# Nanobody edits at the surface of a flagellin N-methylase

The binder covered a surface of flagellin N-methylase from Cyclobacteriaceae made up of a helical stretch with exposed aromatic side chains, flanked by loops and by strands bearing basic residues. The target sequence may represent one domain of the protein, and the binder was a 113-residue nanobody (VHH). All structures and outcomes described here were computed, and none was measured.

Target sequence: MNLQEKYQEVRRVFDDLDVEIKAFIEASKLSCIPGCGFCCSNPKVSASVLEFLPLAFDLYEKGKAEKALELLEEKGDGGYCILYKSMSHDNALGFCSDYNNRGMICRLFGSASRKNKEGKKEIITCKKIKEGKKGLYDEASKAVNVDMTIPSSSGAYTQLYNIDFQLTADQMPINQAIKKAIEAVLSFKYYSENQEPEIPESF

Starting binder sequence: EVQLVESGGGVVQPGGSLRLSCVASRITLDLELMAWYRQTPGNQRDWLATISIQGQTAYADSVKGRFTVSRDNAKNTVYLQMNSLRPEDTALYYCRDIADFYWGQGTLVTVSS

A model of the two together, with the target as the first chain:
Amino acid sequence: MNLQEKYQEVRRVFDDLDVEIKAFIEASKLSCIPGCGFCCSNPKVSASVLEFLPLAFDLYEKGKAEKALELLEEKGDGGYCILYKSMSHDNALGFCSDYNNRGMICRLFGSASRKNKEGKKEIITCKKIKEGKKGLYDEASKAVNVDMTIPSSSGAYTQLYNIDFQLTADQMPINQAIKKAIEAVLSFKYYSENQEPEIPESF
Amino acid sequence: EVQLVESGGGVVQPGGSLRLSCVASRITLDLELMAWYRQTPGNQRDWLATISIQGQTAYADSVKGRFTVSRDNAKNTVYLQMNSLRPEDTALYYCRDIADFYWGQGTLVTVSS
Repeated sequence: MNLQEKYQEVRRVFDDLDVEIKAFIEASKLSCIPGCGFCCSNPKVSASVLEFLPLAFDLYEKGKAEKALELLEEKGDGGYCILYKSMSHDNALGFCSDYNNRGMICRLFGSASRKNKEGKKEIITCKKIKEGKKGLYDEASKAVNVDMTIPSSSGAYTQLYNIDFQLTADQMPINQAIKKAIEAVLSFKYYSENQEPEIPESF
Repeated sequence: EVQLVESGGGVVQPGGSLRLSCVASRITLDLELMAWYRQTPGNQRDWLATISIQGQTAYADSVKGRFTVSRDNAKNTVYLQMNSLRPEDTALYYCRDIADFYWGQGTLVTVSS
């Protein structure tokens, strides 16, 4: 499976997952606080190169890959995700500038579950949701163990590592993962241009 | 609320071995993609090894051949066997679920002569 095929597989995983997430949000009414930058600036958030292949290919096709690399070198590995656009001077409010191409953890956090030792589902979410939307959180936590559907975190990551375990295994800060994904696509496209097409035997 | 506890750190001479353990109290580790990291003061946490639900493993080049990650699903535990330890392996060692936002306290490994 080449890098293009891996990108297409990741795109399919994300598209299917986004359908499940939307259904969960509609059923539970449990969504992130609009304009929250908590995950985008959290240094504890990690990501793999594989999950940013959709963003990297999109940037390449739009001719923006080199500009994105320049911005990533200026920001370093810390601070806010390169996709986060602040709307306030303290960076407390903002939005994701490429929501469709966001990483796996960006999809799962607040909208996925894991199982505890008793076999019960627990919603993976932040303290802001648990405290700021406690009534909705408590109701959703009960409902996901009865008849409400919610994506599985382990199921989602299993789909990624079945595409490429090595590209999933190394978890790094989000901006470093994005940078390495862009570098991988640039390298792939350079060497793809040096491949000769197969010549039909009709000659 | 602590879900993962690292243990097994200590002081060891160069060339020695240690086995670190990561025990979950609240989640079932056999459903999770688990990883080991280490950190020295003032530096980022370095990824060391990952083990999948199905037992696939991957290693950072700096530890490949010396460290082995494994899991025992019956004990809800992930291990890191560290052999041929060097002074530069001195660090706090952490395990975690890849999807988790939280870090535990870690377990300290000191390699000194």

Residues were numbered sequentially along each chain, without an antibody numbering scheme. Each mutant was built from, and compared with, the best design at that point, called the parent sequence.

## The helical face and its surroundings

Aspartate in place of binder Ser52 was predicted to be highly detrimental to binding. This CDR2 serine had rested against target Tyr161 and Phe165, and the mutant could not be placed reliably on the target. A carboxylate is costly to strip of water and probably suited these rings poorly.

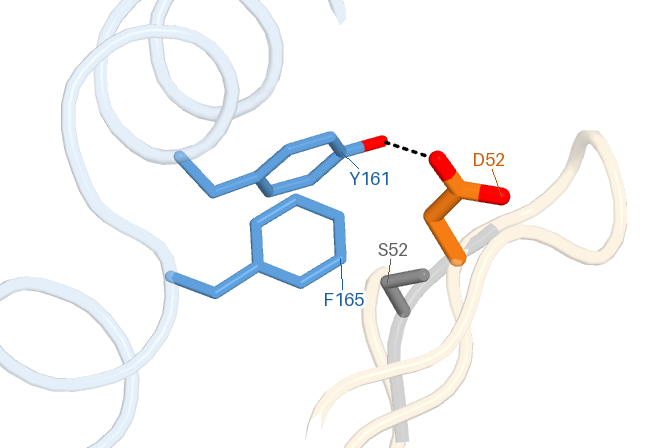
Aspartate in place of binder Ser52 near target Tyr161 and Phe165, with the old side chain gray, the new one orange and target residues blue. Here and below, any dashes link polar atoms that lie close in one sampled model; the text counts only contacts that most of the models share.

With tryptophan in place of Ala99 in CDR3, the modelled complex appeared about as stable as that of the parent sequence. Alanine had touched target Tyr157, whereas the indole also reached Ile105, Leu108, Phe109, Arg114 and Ile124 and hydrogen-bonded to Ser153. The binder shifted, bringing CDR1 against target Arg114, Asn116 and Lys117. The added contacts gave no clear advantage, and alanine was retained.

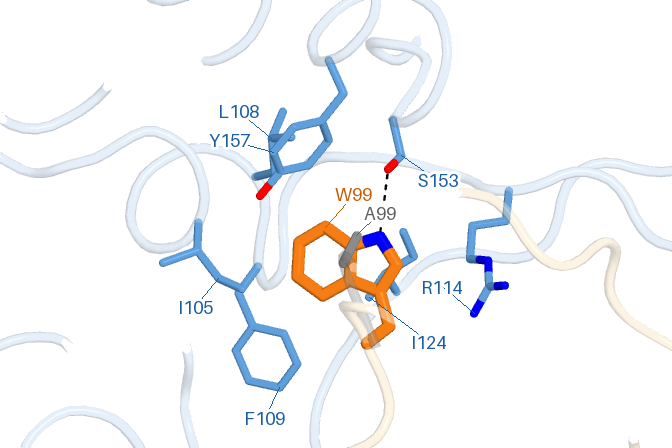
Tryptophan in place of binder Ala99, with target Ile105, Leu108, Phe109, Arg114, Ile124, Ser153 and Tyr157.

With threonine in place of Leu33 and phenylalanine in place of Gln56, the binder was predicted to fall far short of the parent sequence. Leu33 in CDR1 had lain against target Tyr161, and Gln56 in CDR2 against Phe165. No dependable binding mode emerged. Either lost hydrophobic reach at 33 or added bulk at 56 could have been responsible.

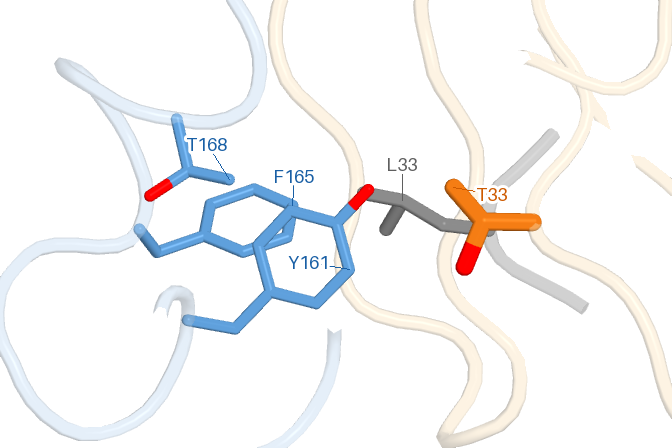
Threonine in place of binder Leu33, with target Tyr161, Phe165 and Thr168.

The effect of aspartate in place of Ser52 together with tyrosine in place of Ile98 was a large reduction in predicted engagement. Ile98 in CDR3 had contacted target Tyr157 and Gln171, but the mutant's position was uncertain. Since Asp52 alone had done similar damage, little could be concluded about the tyrosine.

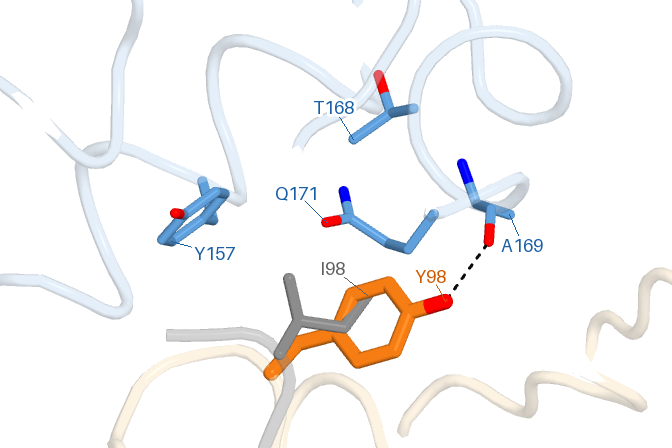
Tyrosine in place of binder Ile98, with target Tyr157, Thr168, Ala169 and Gln171.

In the mutant with proline in place of Glu32 and aspartate in place of Gln54, predicted binding was stronger than in the parent sequence. Glu32 in CDR1 had only grazed target Arg114 and Ser154, whereas proline settled against Ser154 and Tyr157. Asp54 in CDR2 kept the glutamine's contact with target Tyr161 and added a hydrogen bond to it. Binder Ile27 and Asp30 also met target Lys117 and Lys115, respectively. Loop stiffening by proline and the new hydrogen bond were both plausible contributors, and the two edits were carried forward together.

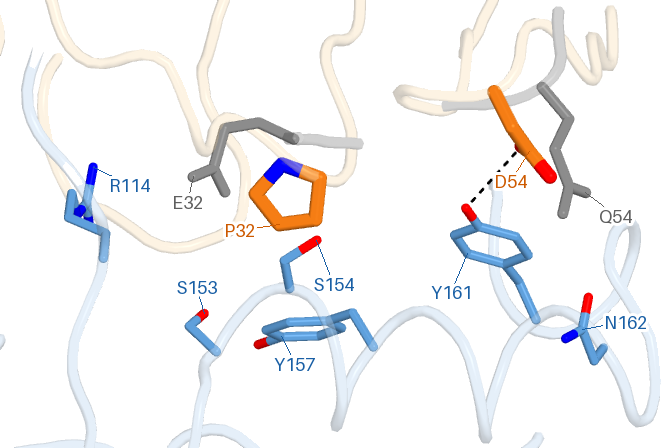
Proline in place of binder Glu32 and aspartate in place of Gln54, with target Arg114, Ser153, Ser154, Tyr157, Tyr161 and Asn162.

## CDR3 and the flanking contacts

When the binder took on glutamate in place of both Ala58 and Phe101, its expected engagement was severely impaired. Ala58 in CDR2 had faced target Phe165, and Phe101 in CDR3 had touched Val45 and Phe109. The mutant had no credible docked position, perhaps because each edit set a charge against a nonpolar surface.

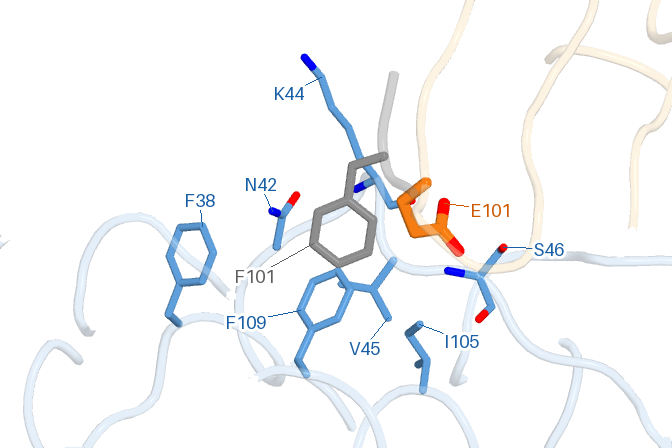
Glutamate in place of binder Phe101, overlaid on the parent pose, with target Phe38, Asn42, Lys44, Val45, Ser46, Ile105 and Phe109.

Asparagine in place of Arg96 was strongly detrimental to predicted binding. The CDR3 arginine had hydrogen-bonded to target Ser46 and the backbone of Lys44, while asparagine, probably too short to reach, made no consistent contact. Binder Ile27 and Asp30 lost their contacts, and framework Tyr37 exchanged a hydrogen bond to the target Gln171 backbone for simple packing.

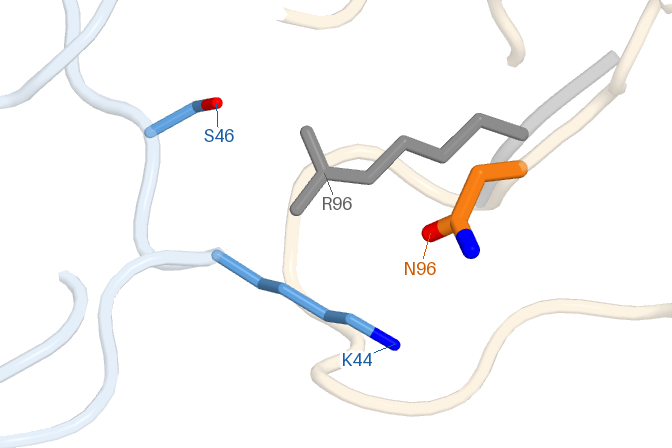
Asparagine in place of binder Arg96, with target Lys44 and Ser46.

Carrying threonine in place of Ile27 and alanine in place of Leu33, the computed complex appeared far less stable than that of the parent sequence. Ile27 had packed against target Lys117 and shared a backbone hydrogen bond with it, but threonine merely brushed Lys115 and Lys117. Alanine lost the leucine's hold on target Tyr157, Tyr161 and Phe165. Both edits removed nonpolar surface from CDR1, and their effects could not be separated.

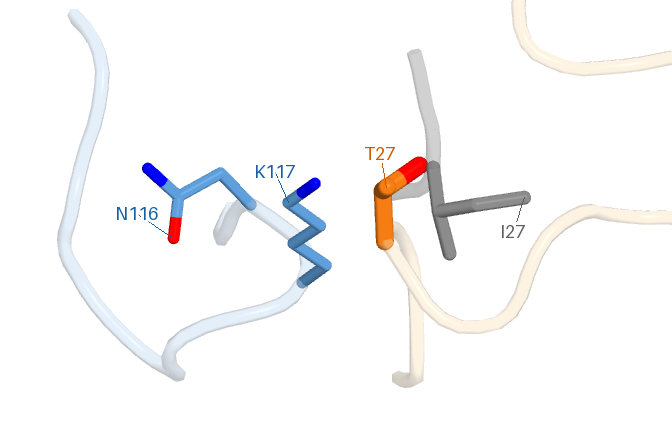
Threonine in place of binder Ile27, with target Asn116 and Lys117.

With histidine in place of Leu33 and tyrosine in place of Phe101, the binder was predicted to underperform the parent sequence by a wide margin. Histidine hydrogen-bonded to target Thr158 and the Ser154 backbone and stayed against Tyr157 and Tyr161, but lost Phe165. Tyrosine kept the phenylalanine's contacts and added target Cys39 and Ile105. Binder Ile27 and Asp30 lost their contacts, and Pro32 left target Ser154, suggesting that the new interactions came at the expense of the fit of CDR1.

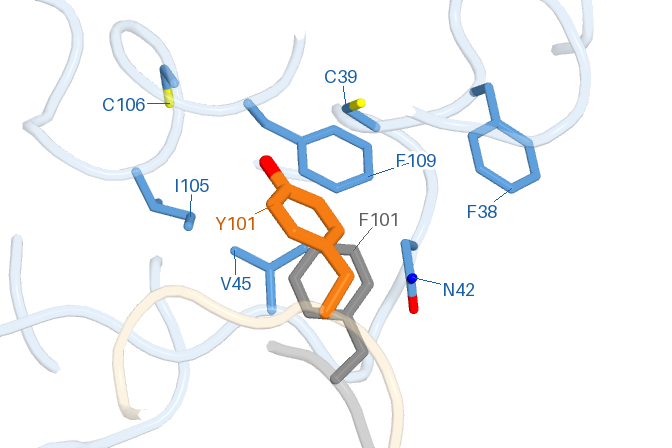
Tyrosine in place of binder Phe101, with target Phe38, Cys39, Asn42, Val45, Ile105, Cys106 and Phe109.

Asparagine in place of both Arg96 and Ile98 greatly reduced predicted engagement. Asn96 again lost the arginine's hydrogen bonds. Asn98 formed hydrogen bonds with target Tyr157 and Gln171, where isoleucine had only packed, and with the Ser46 backbone. Binder Ala24 and Arg26 bonded to target Lys117 as Ile27 left it. These additions evidently did not make up for the missing arginine.

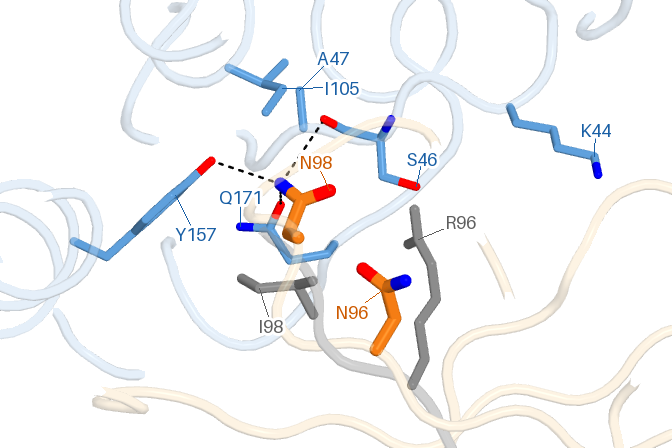
Asparagine in place of binder Arg96 and Ile98, with target Lys44, Ser46, Ala47, Ile105, Tyr157 and Gln171.

In the mutant with glycine in place of Phe101, modelled binding was stronger than in the parent sequence. The ring's contacts with target Val45 and Phe109 disappeared, as did those of binder Ile27, Asp30 and Trp103. In exchange, binder Asp100 packed against target Arg114, Tyr102 hydrogen-bonded to it, and Thr50 met Phe165. Removing the side chain may have let CDR3 settle against Arg114, a freedom that glutamate and tyrosine would not have offered. The edit was carried forward.

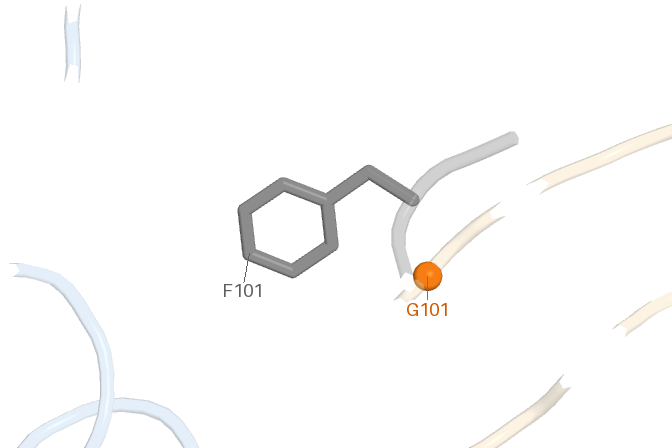
Glycine in place of binder Phe101, with the earlier binder overlaid on the new pose and no target residue near enough to be drawn.

## CDR1 and CDR2 along the helical face

When the binder took on phenylalanine in place of Leu29 and tyrosine in place of Leu33, its expected engagement was greatly impaired. Leu29 had only skimmed target Lys115, while Leu33 had fitted against Tyr157, Tyr161 and Phe165. No reliable arrangement was found for the mutant. Crowding by either new ring was a possible cause.

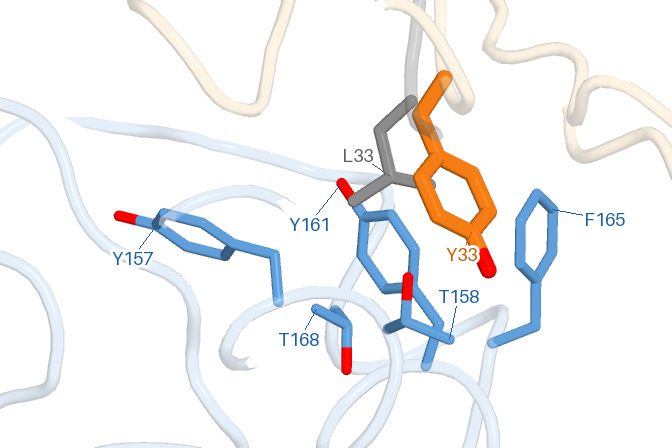
Tyrosine in place of binder Leu33, with target Tyr157, Thr158, Tyr161, Phe165 and Thr168.

Glycine in place of Thr50 combined with asparagine in place of Ser52 was very detrimental to predicted binding. Thr50 in CDR2 had touched target Phe165 and Ala169 and hydrogen-bonded to the Ala169 backbone. The mutant's placement was again uncertain. Glycine lacked the side chain for those contacts, and asparagine, like aspartate, may have been too large and polar beside target Tyr161 and Phe165.

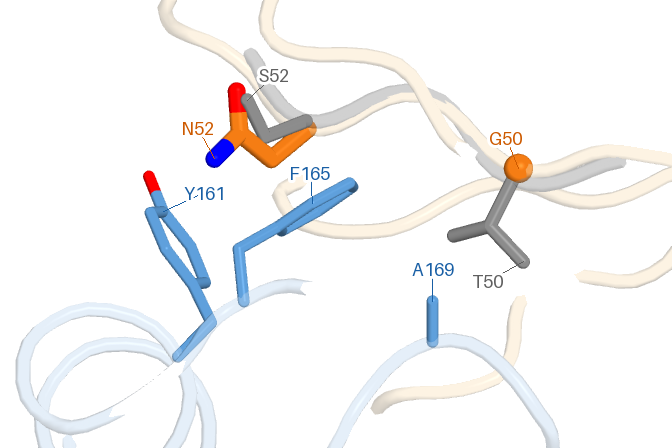
Glycine in place of binder Thr50 and asparagine in place of Ser52, overlaid on the parent pose, with target Tyr161, Phe165 and Ala169.

Carrying glutamine in place of Pro32, the modelled complex appeared much less stable than that of the parent sequence. Glutamine gave up the proline's packing against target Ser154 for a hydrogen bond to Tyr161, and binder Ile98 lost contact with Tyr157. As with the original glutamate, a long, flexible side chain seemed less suitable here than a compact ring.

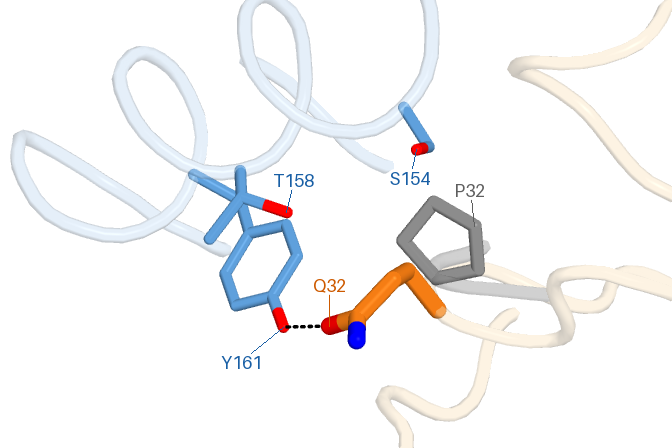
Glutamine in place of binder Pro32, with target Ser154, Thr158 and Tyr161.

With asparagine in place of Thr57, the binder was predicted to underperform the parent sequence. This CDR2 position hydrogen-bonded through its backbone to target Gln166 both before and after the edit, so the contacts did not explain the decline. Threonine was retained.

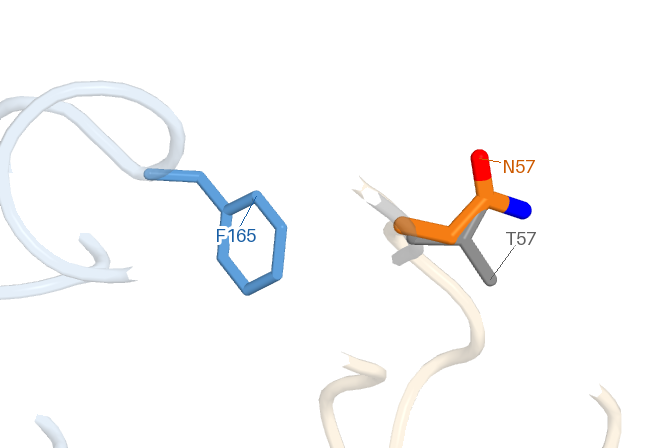
Asparagine in place of binder Thr57, with target Phe165.

## The interface as a whole

The best design carried Pro32, Asp54 and Gly101. It was predicted to bind far better than the starting sequence, and its interface was modelled with confidence.

Final binder sequence: EVQLVESGGGVVQPGGSLRLSCVASRITLDLPLMAWYRQTPGNQRDWLATISIDGQTAYADSVKGRFTVSRDNAKNTVYLQMNSLRPEDTALYYCRDIADGYWGQGTLVTVSS

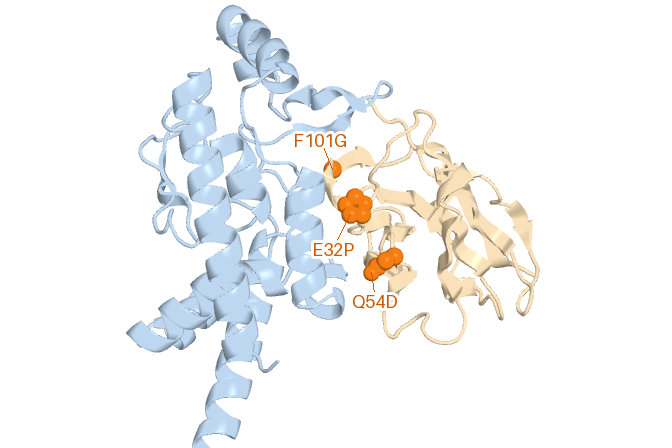
The final complex, with the target pale blue, the binder pale orange and the side chains that differ from the start as orange spheres.

The predictions favored close, uncharged packing against target Tyr157, Tyr161 and Phe165, supplied by binder Leu33, Ile98 and Ala99 and by the small residues Thr50, Ser52 and Ala58. Every replacement of Leu33 fared poorly, although each came with a second edit. Proline was preferred at binder position 32, beside target Ser154. Asp54 arrived with it, but its own contribution was never isolated.

Around this core, the predictions favored the long hydrogen-bond donor Arg96 facing target Ser46, threonine at binder position 57, and glycine at 101, which left Asp100 and Tyr102 against target Arg114. Binder Tyr37, Trp47 and Thr50 secured the edge through hydrogen bonds to the target backbone at Gln171 and Ala169. The computed outcomes argued against a negative charge at binder position 52, a short side chain at 96 and a flexible polar one at 32. They also argued against adding bulk or hydrogen bonds merely to increase contact.